Biochemist: What is the target, and where does the binder sit?

Structural biologist: It is a death-on-curing protein from Cyanophyceae. The site is mostly helical, a hydrophobic patch bordered by charged and polar residues, and an 89-residue minibinder lays two helices across it. All structures and binding effects here are computed, with no experimental measurements behind them.

Biochemist: The target sequence is: MQNPKFIEKEQVIRIHDELVRKSGESSAILNEGLLESALYQPKAGFGEEYFHSTIYEQAAAYLFHVACNHAFEQGNKRTAFAVMVTFLNLNDYELTMTEEKAYELTMQVVNHEVDKEQLASILKNYVTELF

The starting binder, our first parent sequence, is: SPMTREDYLQLKLASLPAYPEEAESEREAIARRRRARGDDDDEDEEEELERESFMITIRAVFAAHAEGRRRRERERRRQRRRDRDRDRD

Structure prediction before any mutation:
């Protein structure tokens, strides 16, 4: 039985605070409900089944929904990326993507050039299990 | 209590360099010029600064998780050593 370790809202807020504080940007949360909605998506399901049944799909849901829901005033894209990678590492996976590819992919998601299903498919090629 | 993976991430993110003051001042100067001029060239500069900010974030996140993995591995080695020493008595 596989039970991923999901990231809690309070942890995401702390990640966001650190990222925007370093750059002098606003730490404001525009809509806490949109943040809660985004963080629910990776673990959404029926009964004991997840709608996103693989780690790649769950990671994709984090990046997509955190980046696109715009719950924060500033730093949504950076926070979405950090949360996705934190989720992967919490579950003993590593993203092996170059920094440039990671930026390009995130921008494609935000610009609606890559949807959530395409994102999961791409991540499958760059996520490796740590042993 | 022992530090969790999330605690290591927070510490490492807190310890990473902020934007250099020069880059932050340049970003503000570009934003001011863009508001005054509305020039397409200023738009390109702002986009490049956003990219640089994101690249710094990506690098920081990868470094933080690599450090967290190393700290957890060191703690596992310490625990195994303590367990072995206890069993020898």

Round one changes binder L to M at positions 9 and 16. L9 rests on target T86, and L16's backbone hydrogen-bonds to target K22. Should these go into affinity maturation?

Structural biologist: They are optional; predicted binding seems unaffected. M9 only grazes T86, while M16 keeps the backbone bond, which presumably needs no particular side chain. Only improvements replace the parent sequence, so it stays.

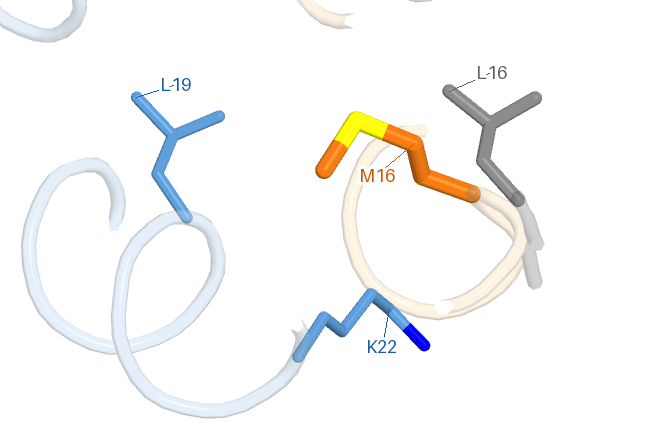
L to M at position 16 near target L19 and K22, with the old side chain gray, the new orange and target residues blue. In every panel, a dashed line is a polar contact in that particular model; some don't hold up in repeat predictions, and the text doesn't count them.

Biochemist: Binder E24 brushes target S23 and G24. Should I prioritize E to A at position 24?

Structural biologist: There is no particular reason; computed binding is unchanged. Alanine still brushes S23, suggesting the glutamate contributes little.

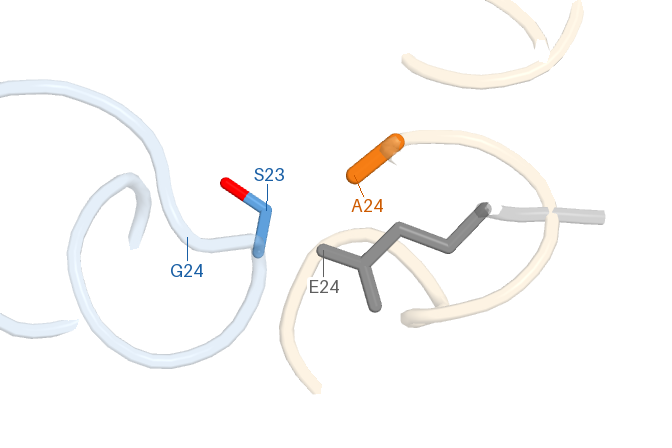
E to A at position 24, beside target S23 and G24.

Biochemist: Binder R27 forms a salt bridge with target E25. Does R to I at position 27 hurt?

Structural biologist: No, it is predicted to help, and this becomes the parent sequence. I27 packs against target K22 and S23, and the pose shifts, bringing binder A31 against target S23 and binder R34 against target E25. Isoleucine probably suits the hydrocarbon stem of that lysine.

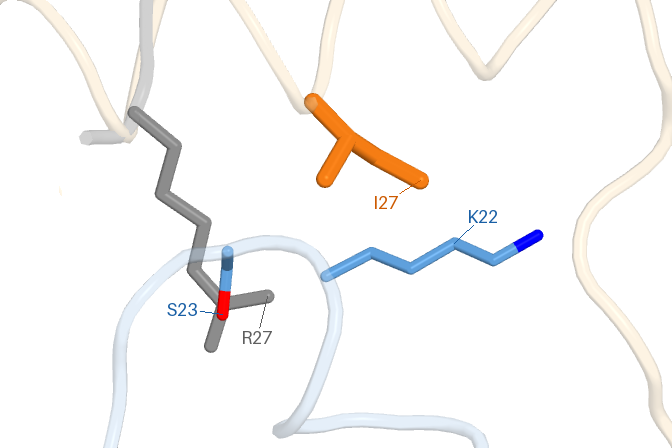
R to I at position 27 near target K22 and S23, with the old binder overlaid on the new pose.

Biochemist: Next come K to L at position 12 and L to E at position 16. The old residues touch target L90 and I15, respectively. Is binding diminished?

Structural biologist: No, in the model it is about the same. The pose shifts, and L12 picks up I15 while E16 has no lasting contact, so gain and loss may cancel.

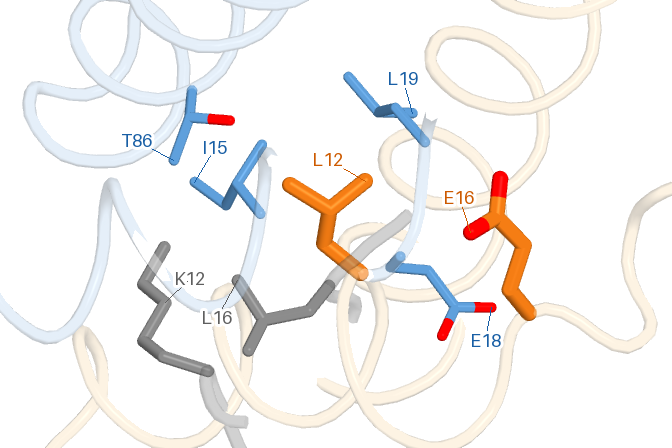
K to L at position 12 and L to E at position 16 near target I15, E18, L19 and T86, with the old binder overlaid on the new pose.

Biochemist: Take L to Q at position 13, Y to K at position 19 and F to Y at position 62. L13 grazes target R14, Y19 packs and hydrogen-bonds with target L19, and F62 contacts target F81, L95 and E99. Is this variant worse?

Structural biologist: Yes, it is predicted to be worse. In a shifted pose, Y62 gains a hydrogen bond to target M97's backbone, but Q13 has no steady partner and K19 lets go of L19. Those losses may outweigh the gain, though no mutation is isolated.

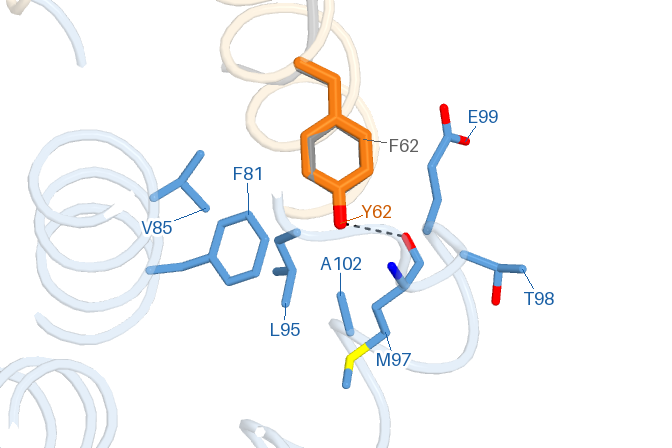
F to Y at position 62, among target F81, V85, L95 and M97.

Biochemist: Binder E24 pairs with target K22, and binder R72 hydrogen-bonds to target N89. True or false: E to R at position 24 with R to N at position 72 binds less tightly.

Structural biologist: False; modelled binding is roughly equal. Both contacts disappear, but new ones, including a salt bridge from binder K12 to target D92, may compensate.

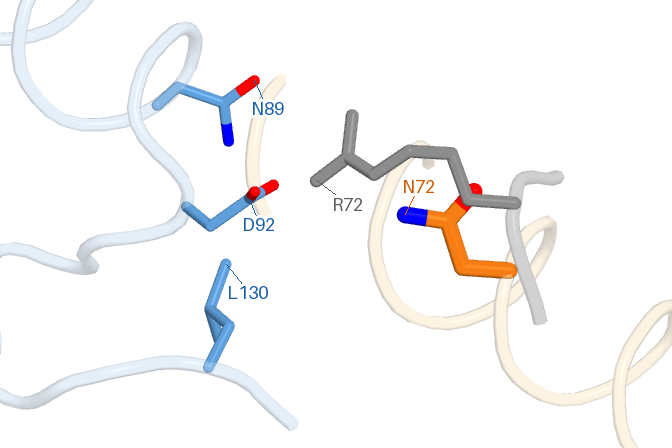
R to N at position 72, near target N89, D92 and L130.

Biochemist: Binder I27 lies against target K22 and S23. Should I to Q at position 27 go into affinity maturation?

Structural biologist: No; it seems to undermine predicted binding severely. The variant cannot be placed reliably, so its contacts are unknown. Glutamine plausibly offers neither isoleucine's nonpolar packing nor arginine's salt bridge.

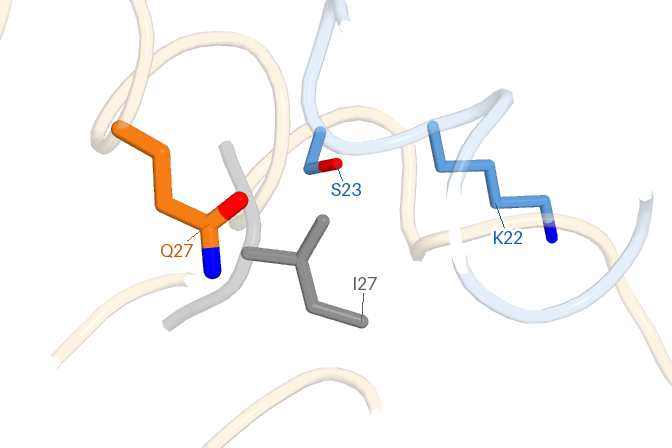
I to Q at position 27 near target K22 and S23, with the variant overlaid on the earlier pose.

Biochemist: Should I prioritize F to W at position 54 with R to H at position 69? F54 nestles among target K77, R78, F81, Y103 and T106, and R69 touches target L130.

Structural biologist: No, deprioritize the pair; computed binding falls. Both new residues keep those partners, but binder E50 loses its salt bridge to target K77. The larger ring may disturb that corner, though the histidine could also matter.

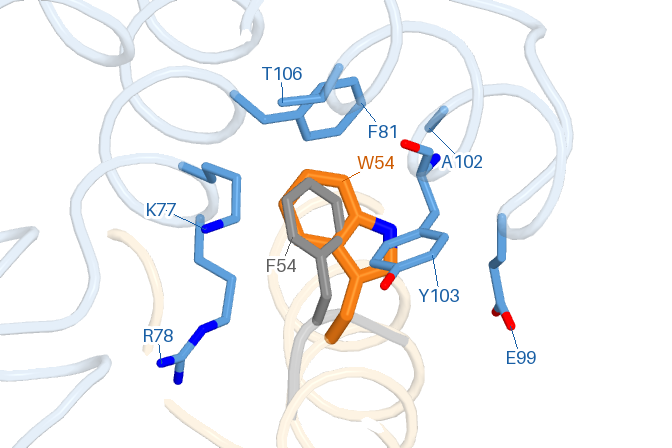
F to W at position 54, among target K77, R78, F81, Y103 and T106.

Biochemist: Now P to L at position 17, A to T at position 18 and E to P at position 50. P17 contacts target I15, A18 grazes target E18, and E50 bridges to target K77 and R78. Do they hurt?

Structural biologist: Yes, they hurt predicted binding. L17 and T18 only skim the target, and P50 loses the salt bridges. Proline may also strain the second helix, but the three effects cannot be separated.

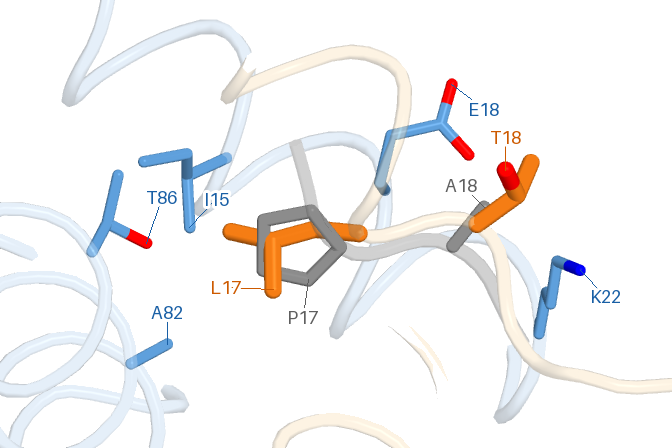
P to L at position 17 and A to T at position 18, near target I15, E18 and K22.

Biochemist: Consider S to M at position 53, I to L at position 58 and R to E at position 69. S53 touches target R78, I58 meets target F81, E99, A102 and Y103, and R69 touches target L130. Is binding diminished?

Structural biologist: No, it is expected to hold level. M53 adds target S23, perhaps offsetting L58's loss of Y103 and E69's fainter contact with L130.

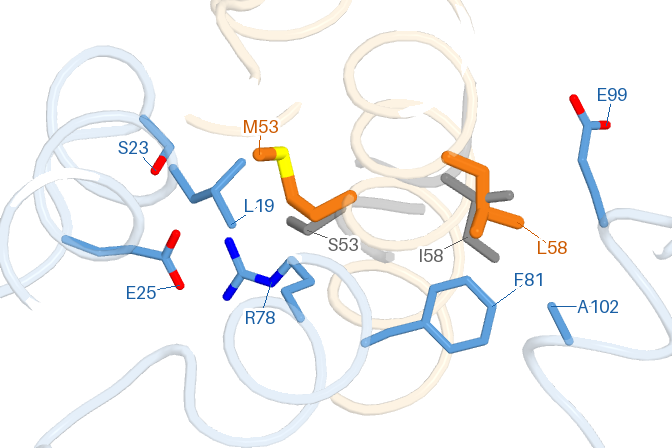
I to L at position 58 and S to M at position 53, near target S23, R78, F81 and A102.

Biochemist: What about S to L at position 53 with G to D at position 68? S53 touches target R78, and G68 has no stable partner. Is this worse than the parent sequence?

Structural biologist: No, it is predicted to be better, and both mutations carry forward. L53 spans target S23 and R78, D68 hydrogen-bonds to target N89, and binder R76 pairs with target D92. Since methionine makes similar contacts at 53 without a net gain, the new polar contacts may matter, but neither mutation is tested alone.

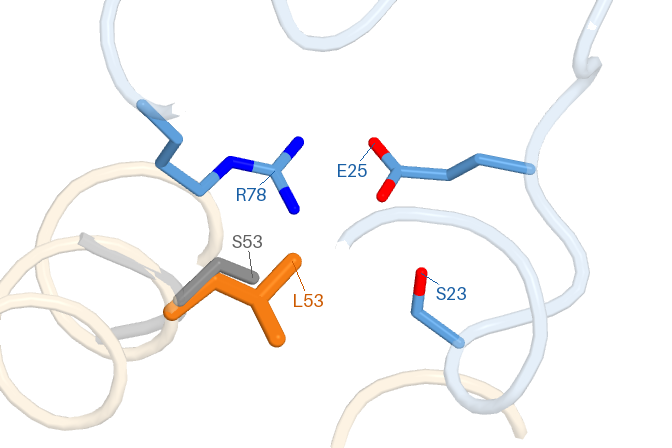
S to L at position 53, near target S23, E25 and R78.

Biochemist: Next are Q to E at position 10, P to L at position 20 and H to Q at position 65. Q10 grazes target K5 and L90, P20 lacks a steady contact, and H65 sits on target V85, T86 and N89, hydrogen-bonding to T86 and N89. True or false: this binds less tightly.

Structural biologist: False; it is predicted to bind far more tightly and becomes the parent sequence. The pose shifts, E10 forms a salt bridge with target R14, and L20 packs against target E18 and L19. Q65 hydrogen-bonds to target N89 and the backbone of target L95. Charge pairing, added packing and a bond to a strand backbone may all contribute.

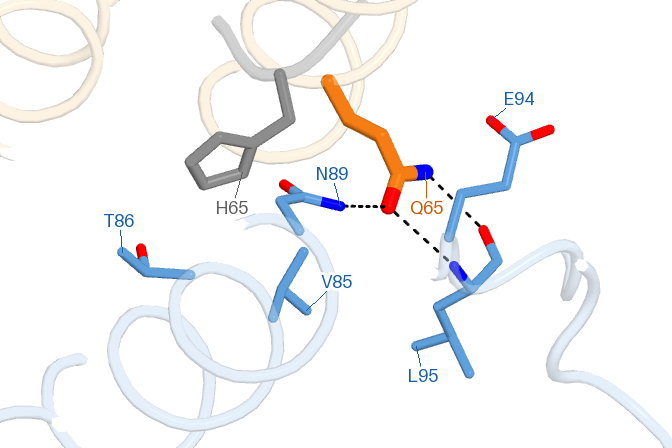
H to Q at position 65, among target V85, T86, N89, E94 and L95.

Biochemist: Should F to L at position 54, I to W at position 58 and V to E at position 61 go into affinity maturation? All three old residues touch target F81, and V61 also meets target A82 and V85.

Structural biologist: No; together they seem to undermine modelled binding. L54 and E61 lose F81, while W58 keeps it and reaches target T106. A charge against nonpolar A82 and V85 is probably costly, though the blame may be shared.

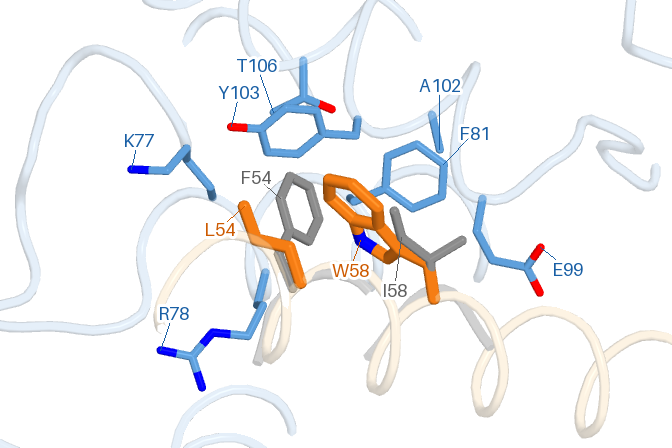
I to W at position 58 and F to L at position 54, near target R78, F81, Y103 and T106.

Biochemist: Should I prioritize R to K at position 51 with I to L at position 58? Both old residues touch target Y103, and I58 also meets target F81, E99 and A102.

Structural biologist: No particular reason; predicted binding is unchanged. Both keep their partners, probably because size and chemistry change little.

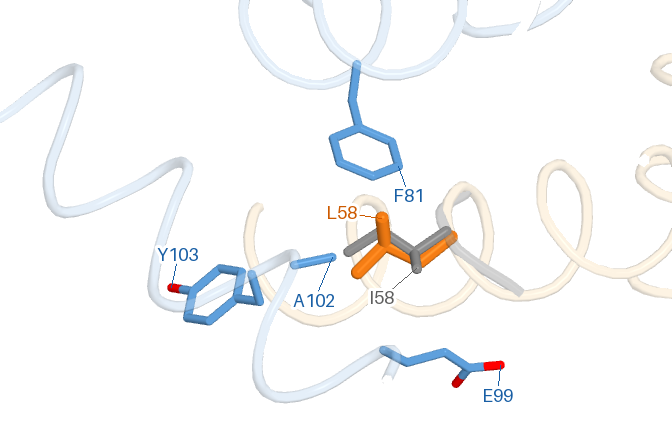
I to L at position 58, among target F81, E99, A102 and Y103.

Biochemist: Does F to M at position 54 hurt by itself, given the ring's contacts with target K77, R78, F81, Y103 and T106?

Structural biologist: No, computed binding is essentially unchanged. Methionine reaches the same residues, suggesting that nonpolar fit matters more than aromaticity.

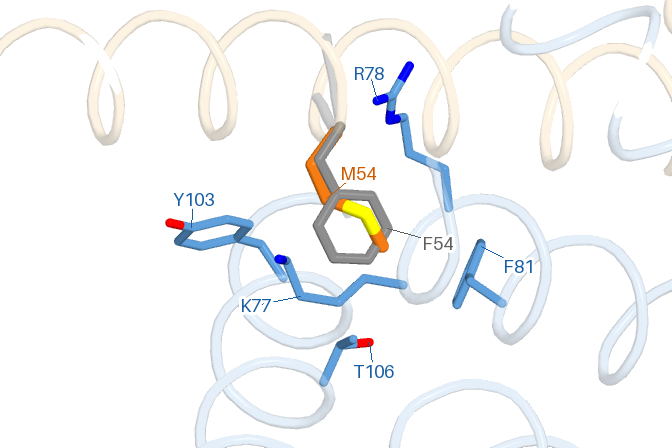
F to M at position 54, among target K77, R78, F81, Y103 and T106.

Biochemist: Binder E50 pairs with target R78 and lies near the like-charged target E25. Is binding diminished by E to D at position 50?

Structural biologist: No, the prediction is about the same. D50 pairs with target K77 instead, so either acid appears to suit this basic patch.

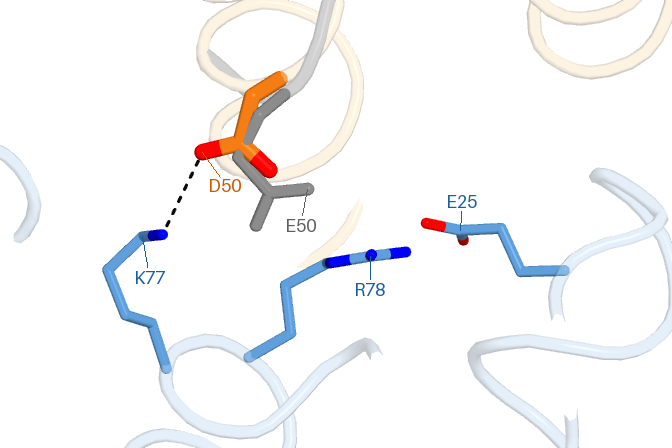
E to D at position 50, near target E25, K77 and R78.

Biochemist: Which design ranks best overall?

Structural biologist: The parent sequence from round twelve, predicted to bind far better than the start. It carries E10, L20, I27, L53, Q65 and D68.

Its sequence is: SPMTREDYLELKLASLPAYLEEAESEIEAIARRRRARGDDDDEDEEEELERELFMITIRAVFAAQAEDRRRRERERRRQRRRDRDRDRD

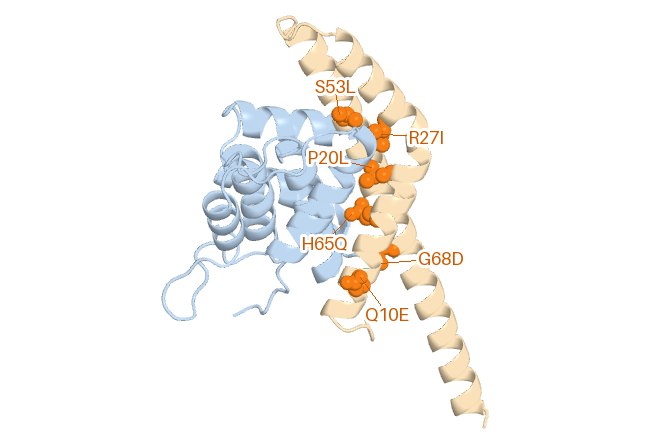
The final complex, with the target pale blue, the binder pale orange and side chains that differ from the start as orange spheres.

Biochemist: So what does this target want from a binder?

Structural biologist: The predictions favor a nonpolar core, with binder F54, I58, V61 and F62 around target F81. Methionine is tolerated at 54 and leucine at 58. Beside that core, they favor isoleucine at 27 against target K22 and S23, the only gain traced to a single mutation.

The other preferences come from grouped changes: leucines at binder positions 20 and 53, an acid at 10 facing target R14, and hydrogen-bonding side chains at 65 and 68 near target N89. An acid at 50, facing target K77 or R78, also seems worth keeping.

The predictions most clearly disfavor glutamine at 27. With less certainty, because other mutations accompany them, they argue against tryptophan at 54 or 58, leucine at 54, a charge at 61 and proline at 50.